Fitting a nanobody to a Bacillus nucleotidyltransferase

A surface that mixes charges, hydrocarbon and exposed backbone poses a matching problem: a binder must cover the nonpolar patches without leaving polar groups buried and unpaired. The site considered here, on a nucleotidyltransferase from the Bacillus cereus group, presents this mixture across helices, a strand and loops. Structures and binding effects alike come from computed models of the interface, and none is measured.

Target sequence: MPRIKKIGRFCPIDDEGYIINDAHIDKIQPIFMEVIQEIKNTCCEMLQDDLHSIYIRGSIPRGIGIEGIADIDVIILVRKDPNLIDLSWRKKLEVQSLQQFNCISGVELSFHSEKEVVNSKSFSFIGFMIRTHGICLFGEDVKLSLPKYKVSQDLAYEHLIQLRKQIGQARKELIHNKGVEDIADCCRWIMKIIIRAGLALTIDREGTYSRDLYPAYVLFSKYFPEQEKNMRKALQYVIEPINDINEILLFLNTFGEWLIERAEGNSSYL

Starting nanobody: QVQLVESGGGLVQVGGSLRLSCVVSGSIPRIYDIGWYRQAPGKRREMVADINNNGLIFYAGSVKGRFTISRDNAKKTSYLQMNNVKPEDTGVYYCRLNSKGAYWGQGTQVTVSS

Computed backbone of the complex, before any changes:
Amino acid sequence: MPRIKKIGRFCPIDDEGYIINDAHIDKIQPIFMEVIQEIKNTCCEMLQDDLHSIYIRGSIPRGIGIEGIADIDVIILVRKDPNLIDLSWRKKLEVQSLQQFNCISGVELSFHSEKEVVNSKSFSFIGFMIRTHGICLFGEDVKLSLPKYKVSQDLAYEHLIQLRKQIGQARKELIHNKGVEDIADCCRWIMKIIIRAGLALTIDREGTYSRDLYPAYVLFSKYFPEQEKNMRKALQYVIEPINDINEILLFLNTFGEWLIERAEGNSSYL
Amino acid sequence: QVQLVESGGGLVQVGGSLRLSCVVSGSIPRIYDIGWYRQAPGKRREMVADINNNGLIFYAGSVKGRFTISRDNAKKTSYLQMNNVKPEDTGVYYCRLNSKGAYWGQGTQVTVSS
């Protein structure tokens, strides 16, 4: 019997097929409020005039964050190319937050040009996440400047386009990293990518989406039942990451490669 | 260039109520959060409540349900209504304005007596 908790849900969709954002400030448990505020305040102090706006997304603003397990996921919009901004303080903030706050297991800060997100002529995954999964913590909320979003092939493509490169990067990190924590972090990171790529292969059949890993596993397993055990294993590796490099590499070289071939349309003539 | 002046502190009995005010003046940013922090003797300053420019409100778990933060943008004033106060609420209460950095008031003492 899997040790998987059946947590999460598919995105709610309105009568016209648009994804409804179910995140809300009132869903955030009090234990997370202080760390969220400290991250927001530090971003404001460090970015100054470069800062446009700050958003939180993920399990916590949707009311399903688990104390001690949940990550803080923050999208920061800035007024110029992030590569032109000194962001060297980011890693320190991430580490200090974990040391100070036992209620969380990770902090992810991602920085994006406000102009590129809001004025994009093509699909913007960051715009999608802000509109459909985020709430504004600070600044001018761009949500109403963004389009409404449907579950689309552009969304699926975002999870598939980099899959080969991402699995390749995970292999490099596993081979070159020596620390138990670095190996476990890599395991967790790549297995999340694998699960979401698996969901992306189902989007044209169901027209539904989720950032939550259990719903993604369920939907993938419905359409790829012969691969259910492999995707279940990926989900177990996220919940309890392992430190056995050879076991992780074997999984990437087998199920990972199967997934890459499906993602790239490298069909077998089966 | 931004000045914050707190008022309304003082002595209050356990279970009682107190209302703090913070008046903001000077070169006030167009977009800012305003909130209240407190510091008991020998302890670090902690967040009590914050209200952002979009009206979103954050409370520390220790005060949620007992304290209410509000802001009056026309008066450039933030209020902290403290109800059902407890001895652990004793401390210096600081108004904080956050924009492209933090501005702090001088603080106002709140003392909860039994």

Numbering runs sequentially along each chain, without an antibody scheme, and all mutations are in the binder.

At the outset, the binder's CDR1 forms salt bridges from R30 to target E140 and from D33 to target K40. In CDR2, D50 also pairs with K40, N52 and N53 hydrogen-bond to target backbone, and F58 covers target I25, M33, Q37 and L137. Framework Y37 and CDR3 R96 bond to target N41, while binder K100 reaches target Q48 and D49. Each mutant is compared with the parent sequence, the best design so far.

The mutant D33S/L56Y ranks lower. Serine gives up the charge that pairs with target K40, while tyrosine puts a large ring where leucine only brushes target I25 and C136. The model finds no reliable binding geometry, so the two effects cannot be separated.

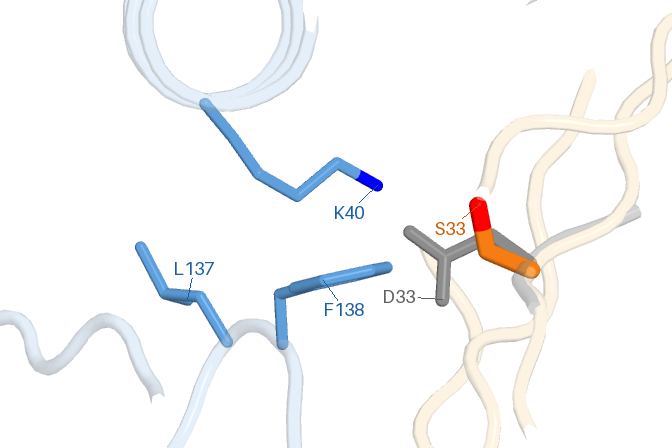
D33S is overlaid on the parent pose near target K40, L137 and F138, with the old side chain gray, the new one orange and target residues blue. Throughout, dashed lines are the polar contacts of just the one model drawn; the description keeps to bonds found in a majority of the models.

D50S is predicted to be neutral, and the parent sequence is retained. Serine loses the salt bridge to target K40 but keeps the hydrogen bond to target Q37, against which framework M47 now settles. The negative charge appears dispensable here, at least while binder D33 remains.

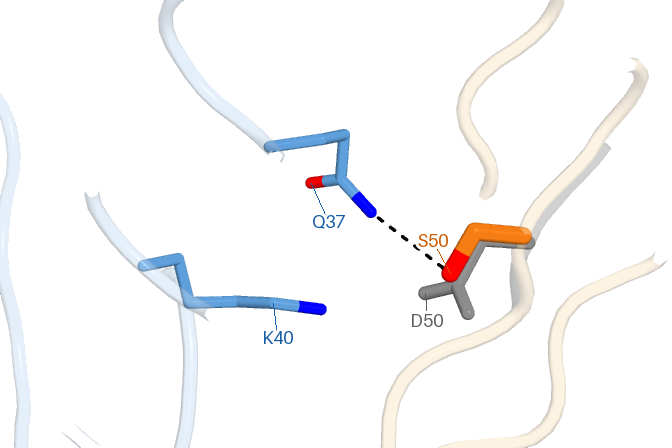
D50S is shown with target Q37 and K40.

With D50R, predicted affinity falls, and the complex has no dependable pose. Arginine brings a long, positive side chain to a position facing target K40. Since serine is tolerated, repulsion or crowding is a likelier cause than the missing salt bridge.

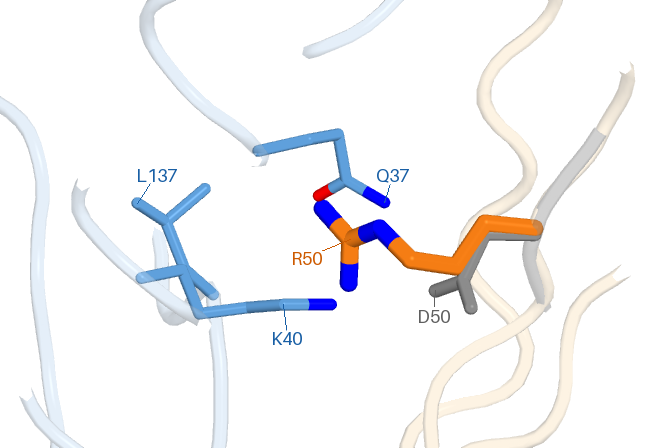
D50R is overlaid on the parent pose beside target Q37, K40 and L137.

G101H, in CDR3, is predicted to be deleterious. The glycine lies at the fringe of target E45 and Q48, and the mutant cannot be placed with confidence. The loop may need glycine's flexibility or lack room for a ring.

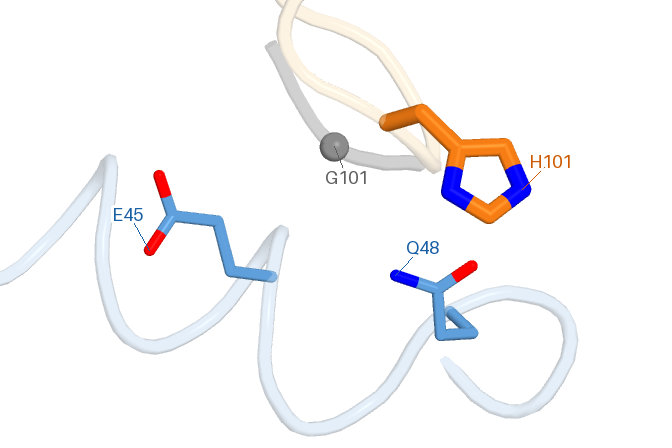
G101H is overlaid on the parent pose near target E45 and Q48.

The CDR2 mutant N52D/N54G/Y59F comes out behind in the prediction. Aspartate lacks the amide hydrogens that asparagine can offer the backbone of target L137, and the other mutations strip polar groups from residues that only graze the target. With the pose uncertain, no single cause emerges.

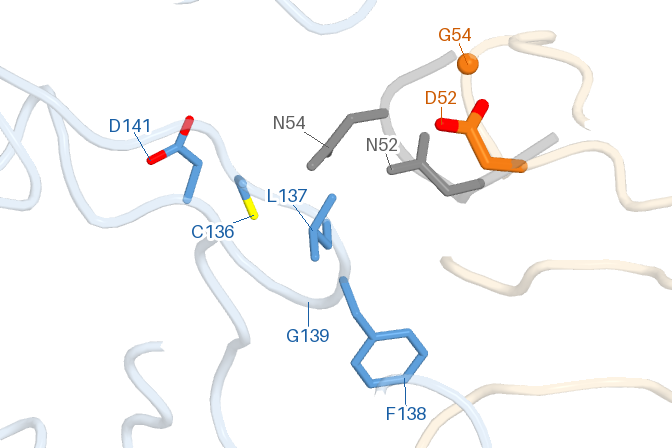
N52D and N54G appear with target residues C136 to G139 and D141.

I31D/K100H is predicted to be damaging and yields no settled complex. In CDR1, an acid replaces the isoleucine resting on target F138 and E140, where it could repel the glutamate. In CDR3, a shorter, mostly neutral histidine replaces the lysine paired with target D49.

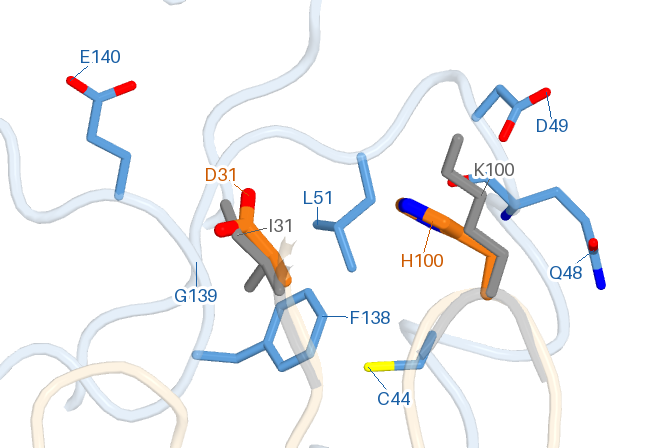
K100H and I31D are shown with target residues including Q48, D49, F138 and E140.

D33I/N54L/R96H also ranks lower. It removes the aspartate paired with target K40, makes peripheral position 54 hydrophobic and shortens the side chain bonded to target N41. Lost polar partnerships are a plausible cause, although the new geometry is unresolved.

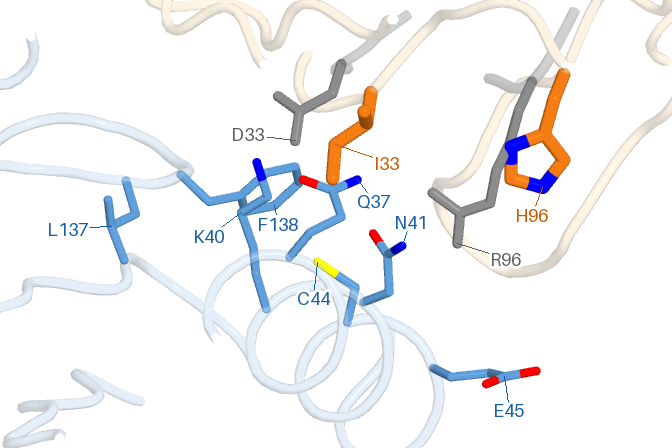
D33I and R96H appear among target residues including K40, N41 and F138.

Predicted affinity falls with N98F/G101F. The original CDR3 residues sit lightly against the target, N98 near K40, N41, C44 and F138, and G101 near E45 and Q48. No trustworthy pose results, perhaps because these small gaps cannot take phenyl rings.

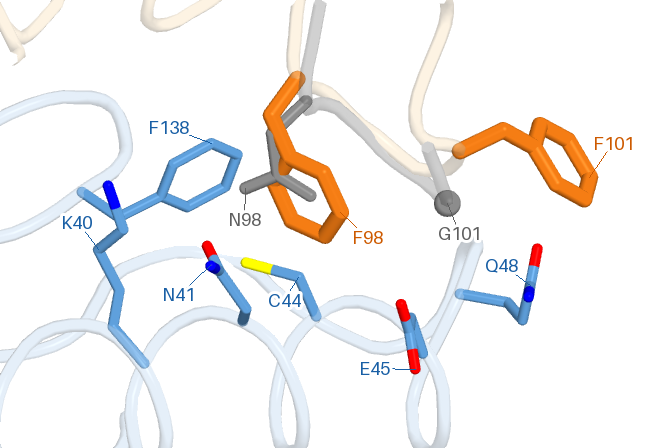
N98F and G101F are shown with target K40, N41, C44, E45, Q48 and F138.

N52L/F58M/N98D comes out behind in the prediction. Leucine cannot make the side-chain hydrogen bond to target L137, methionine replaces the ring over target I25 and M33, and aspartate adds charge near target C44 and F138. The model gives no firm placement from which to assign responsibility.

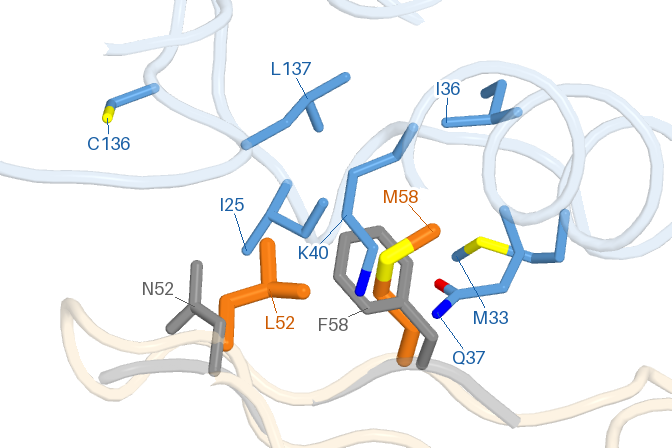
F58M and N52L appear with target residues including I25, M33, Q37 and L137.

L56N is predicted to be beneficial and becomes the parent sequence. Where leucine makes only glancing contact, asparagine hydrogen-bonds to the backbone of target C136. Binder N52 also reaches that backbone and M47 meets target Q37, although binder N53 releases target G139. An amide seems well suited to the exposed strand in this setting.

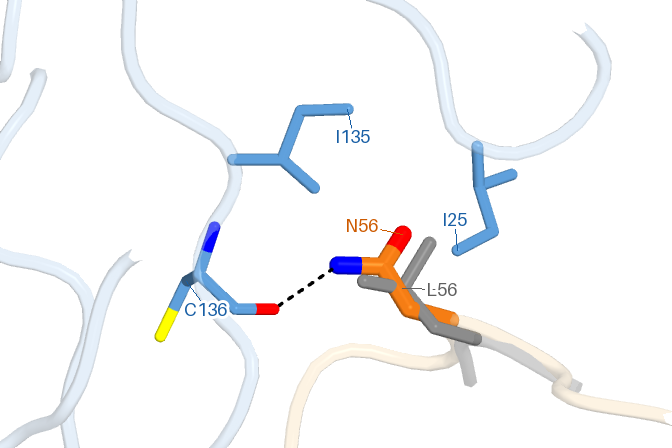
L56N is shown with target I25, I135 and C136.

On this new parent, N52D/F58L/G101N ranks far lower. It changes the amide bonded to target C136 and L137 into an acid, shrinks the side chain over the hydrophobic patch and replaces the CDR3 glycine. Any of these might explain why no convincing complex forms.

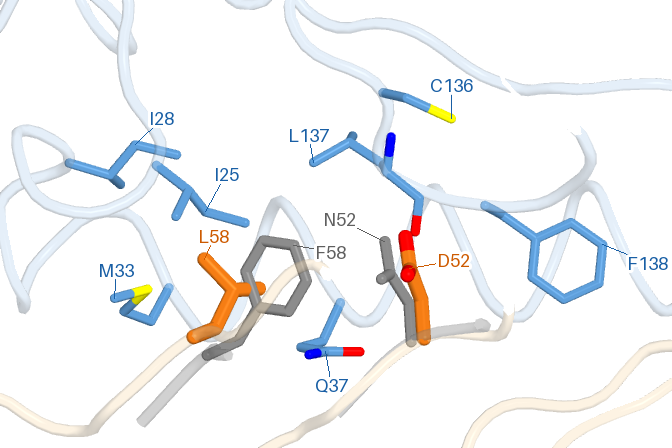
F58L and N52D appear with target residues including I25, M33, C136 and L137.

Predicted affinity also falls sharply with F58L/S99L/G101F, whose pose is uncertain. Leucine has less reach than phenylalanine across target I25, M33, Q37 and L137, and CDR3 gains bulk at positions that only skim target C44 and its neighbors. The result fits a need for glycine at 101 without isolating it.

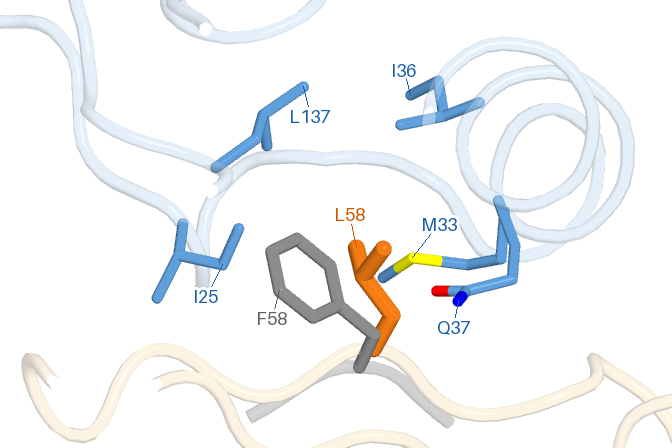
F58L is shown with target I25, M33, I36, Q37 and L137.

I57P/F58E/Y59L is predicted to be severely damaging and has no reliable pose. Glutamate puts a charge where phenylalanine covers a largely nonpolar patch, which is likely to be costly. The flanking residues scarcely meet target I25 and M33, but proline could distort the binder's backbone.

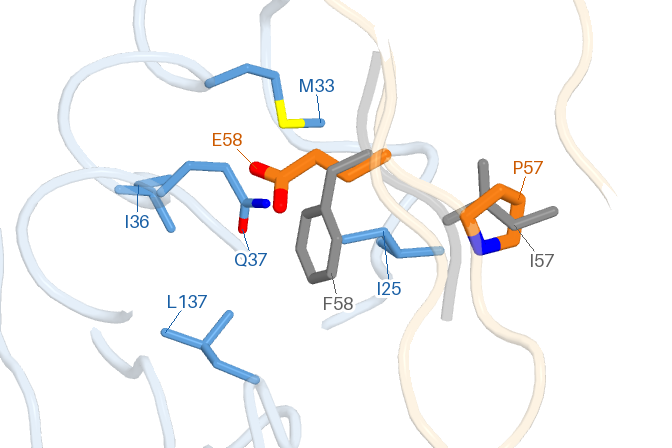
F58E and I57P are overlaid on the parent pose near target I25, M33, I36, Q37 and L137.

N52G is predicted to be tolerated, ranking about level with the parent sequence, which is kept. Glycine abandons the bonds to target C136 and L137, but binder N54 shifts from target G139 to the C136 backbone, and binder N56 and F58 add contact with target I25 and I36, respectively. This rearrangement may offset the loss, along with that of CDR3 bonds to target N41 and Q48.

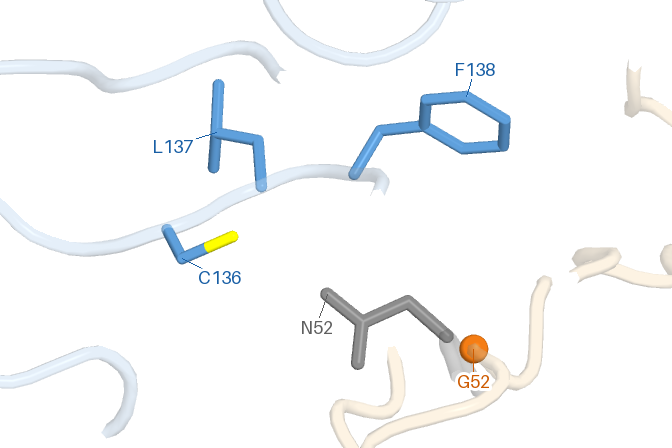
N52G is shown with target C136, L137 and F138.

D33S/N53T/F58M comes out ahead in the prediction and is carried forward. Serine gives up the salt bridge to target K40, threonine makes no lasting contact, and methionine still covers target I25, M33 and Q37, though not L137. Binder Y37 gains a bond to target Q37, N56 leans on target I25, and R96 switches to the backbone of target N41, while N52 and N54 lose backbone bonds. These exchanges do not clearly explain the gain. Both D33S and F58M occur in lower-ranking mutants above, so a poor combination does not rule out its members.

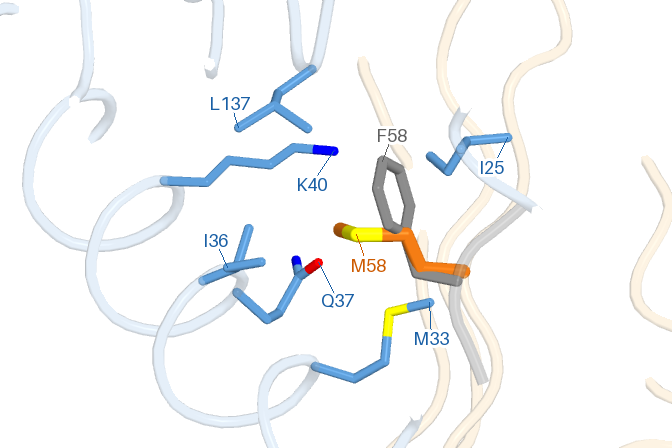
F58M appears with target I25, M33, I36, Q37, K40 and L137.

With I31F/N56V, predicted affinity rises, and this mutant becomes the parent sequence. Phenylalanine extends the CDR1 contact from target G139 to E140. Valine keeps the contact with target I25 and gives up the bond to the C136 backbone, which binder N54 takes over. Added nonpolar contact may outweigh the loss of binder K100's salt bridge to target D49 and of A102's contact with target E45, but neither mutation can be credited alone.

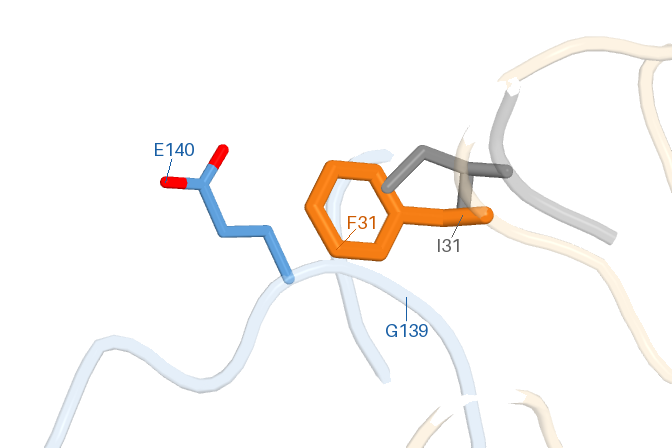
I31F is shown with target G139 and E140.

F31I/S33E/V56N ranks far lower. Isoleucine still meets target G139 and E140, asparagine still meets target I25, and glutamate turns serine's hydrogen bond with target K40 into a salt bridge. Binder N52 and T53 gain backbone bonds, but D50 loses target Q37 and N54 loses target C136. The longer glutamate may disturb neighboring D50, although the two reversions also undo the preceding gain. An extra salt bridge does not guarantee a better prediction.

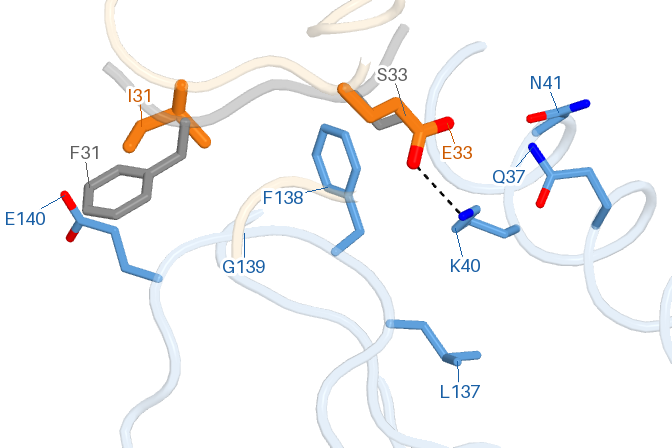
S33E and F31I appear with target residues including Q37, K40, F138 and E140.

The best design overall is therefore I31F/D33S/N53T/L56V/F58M, which ranks far above the starting nanobody and has a confidently modelled interface.

Final nanobody: QVQLVESGGGLVQVGGSLRLSCVVSGSIPRFYSIGWYRQAPGKRREMVADINTNGVIMYAGSVKGRFTISRDNAKKTSYLQMNNVKPEDTGVYYCRLNSKGAYWGQGTQVTVSS

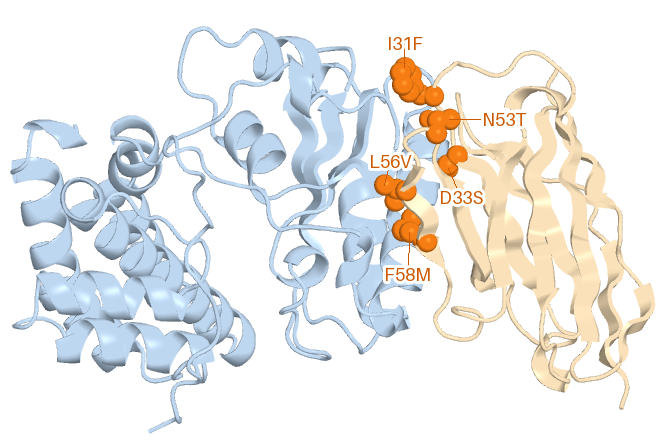
The final complex shows the target in pale blue and the binder in pale orange, with side chains that differ from the start as orange spheres.

For this target, the predictions favor nonpolar contacts on either side of a polar center. Binder V56 and M58 cover the patch at target I25 and M33, while binder F31 lies against target G139 and E140. Between them, small polar side chains at binder positions 33 and 50 suit target K40, with no apparent need for both to be acidic. Binder Y37, M47, R96 and N98 engage target Q37 and N41, and K100 rests on target D49. The backbone of target C136 suits a CDR2 amide, supplied here by N54.

The clearest things to avoid are arginine at binder position 50 and histidine in place of G101. Evidence from combined mutations also argues, less firmly, against other replacements of G101, acids at 31, 52 or 58, leucine at 58, and larger side chains at 33.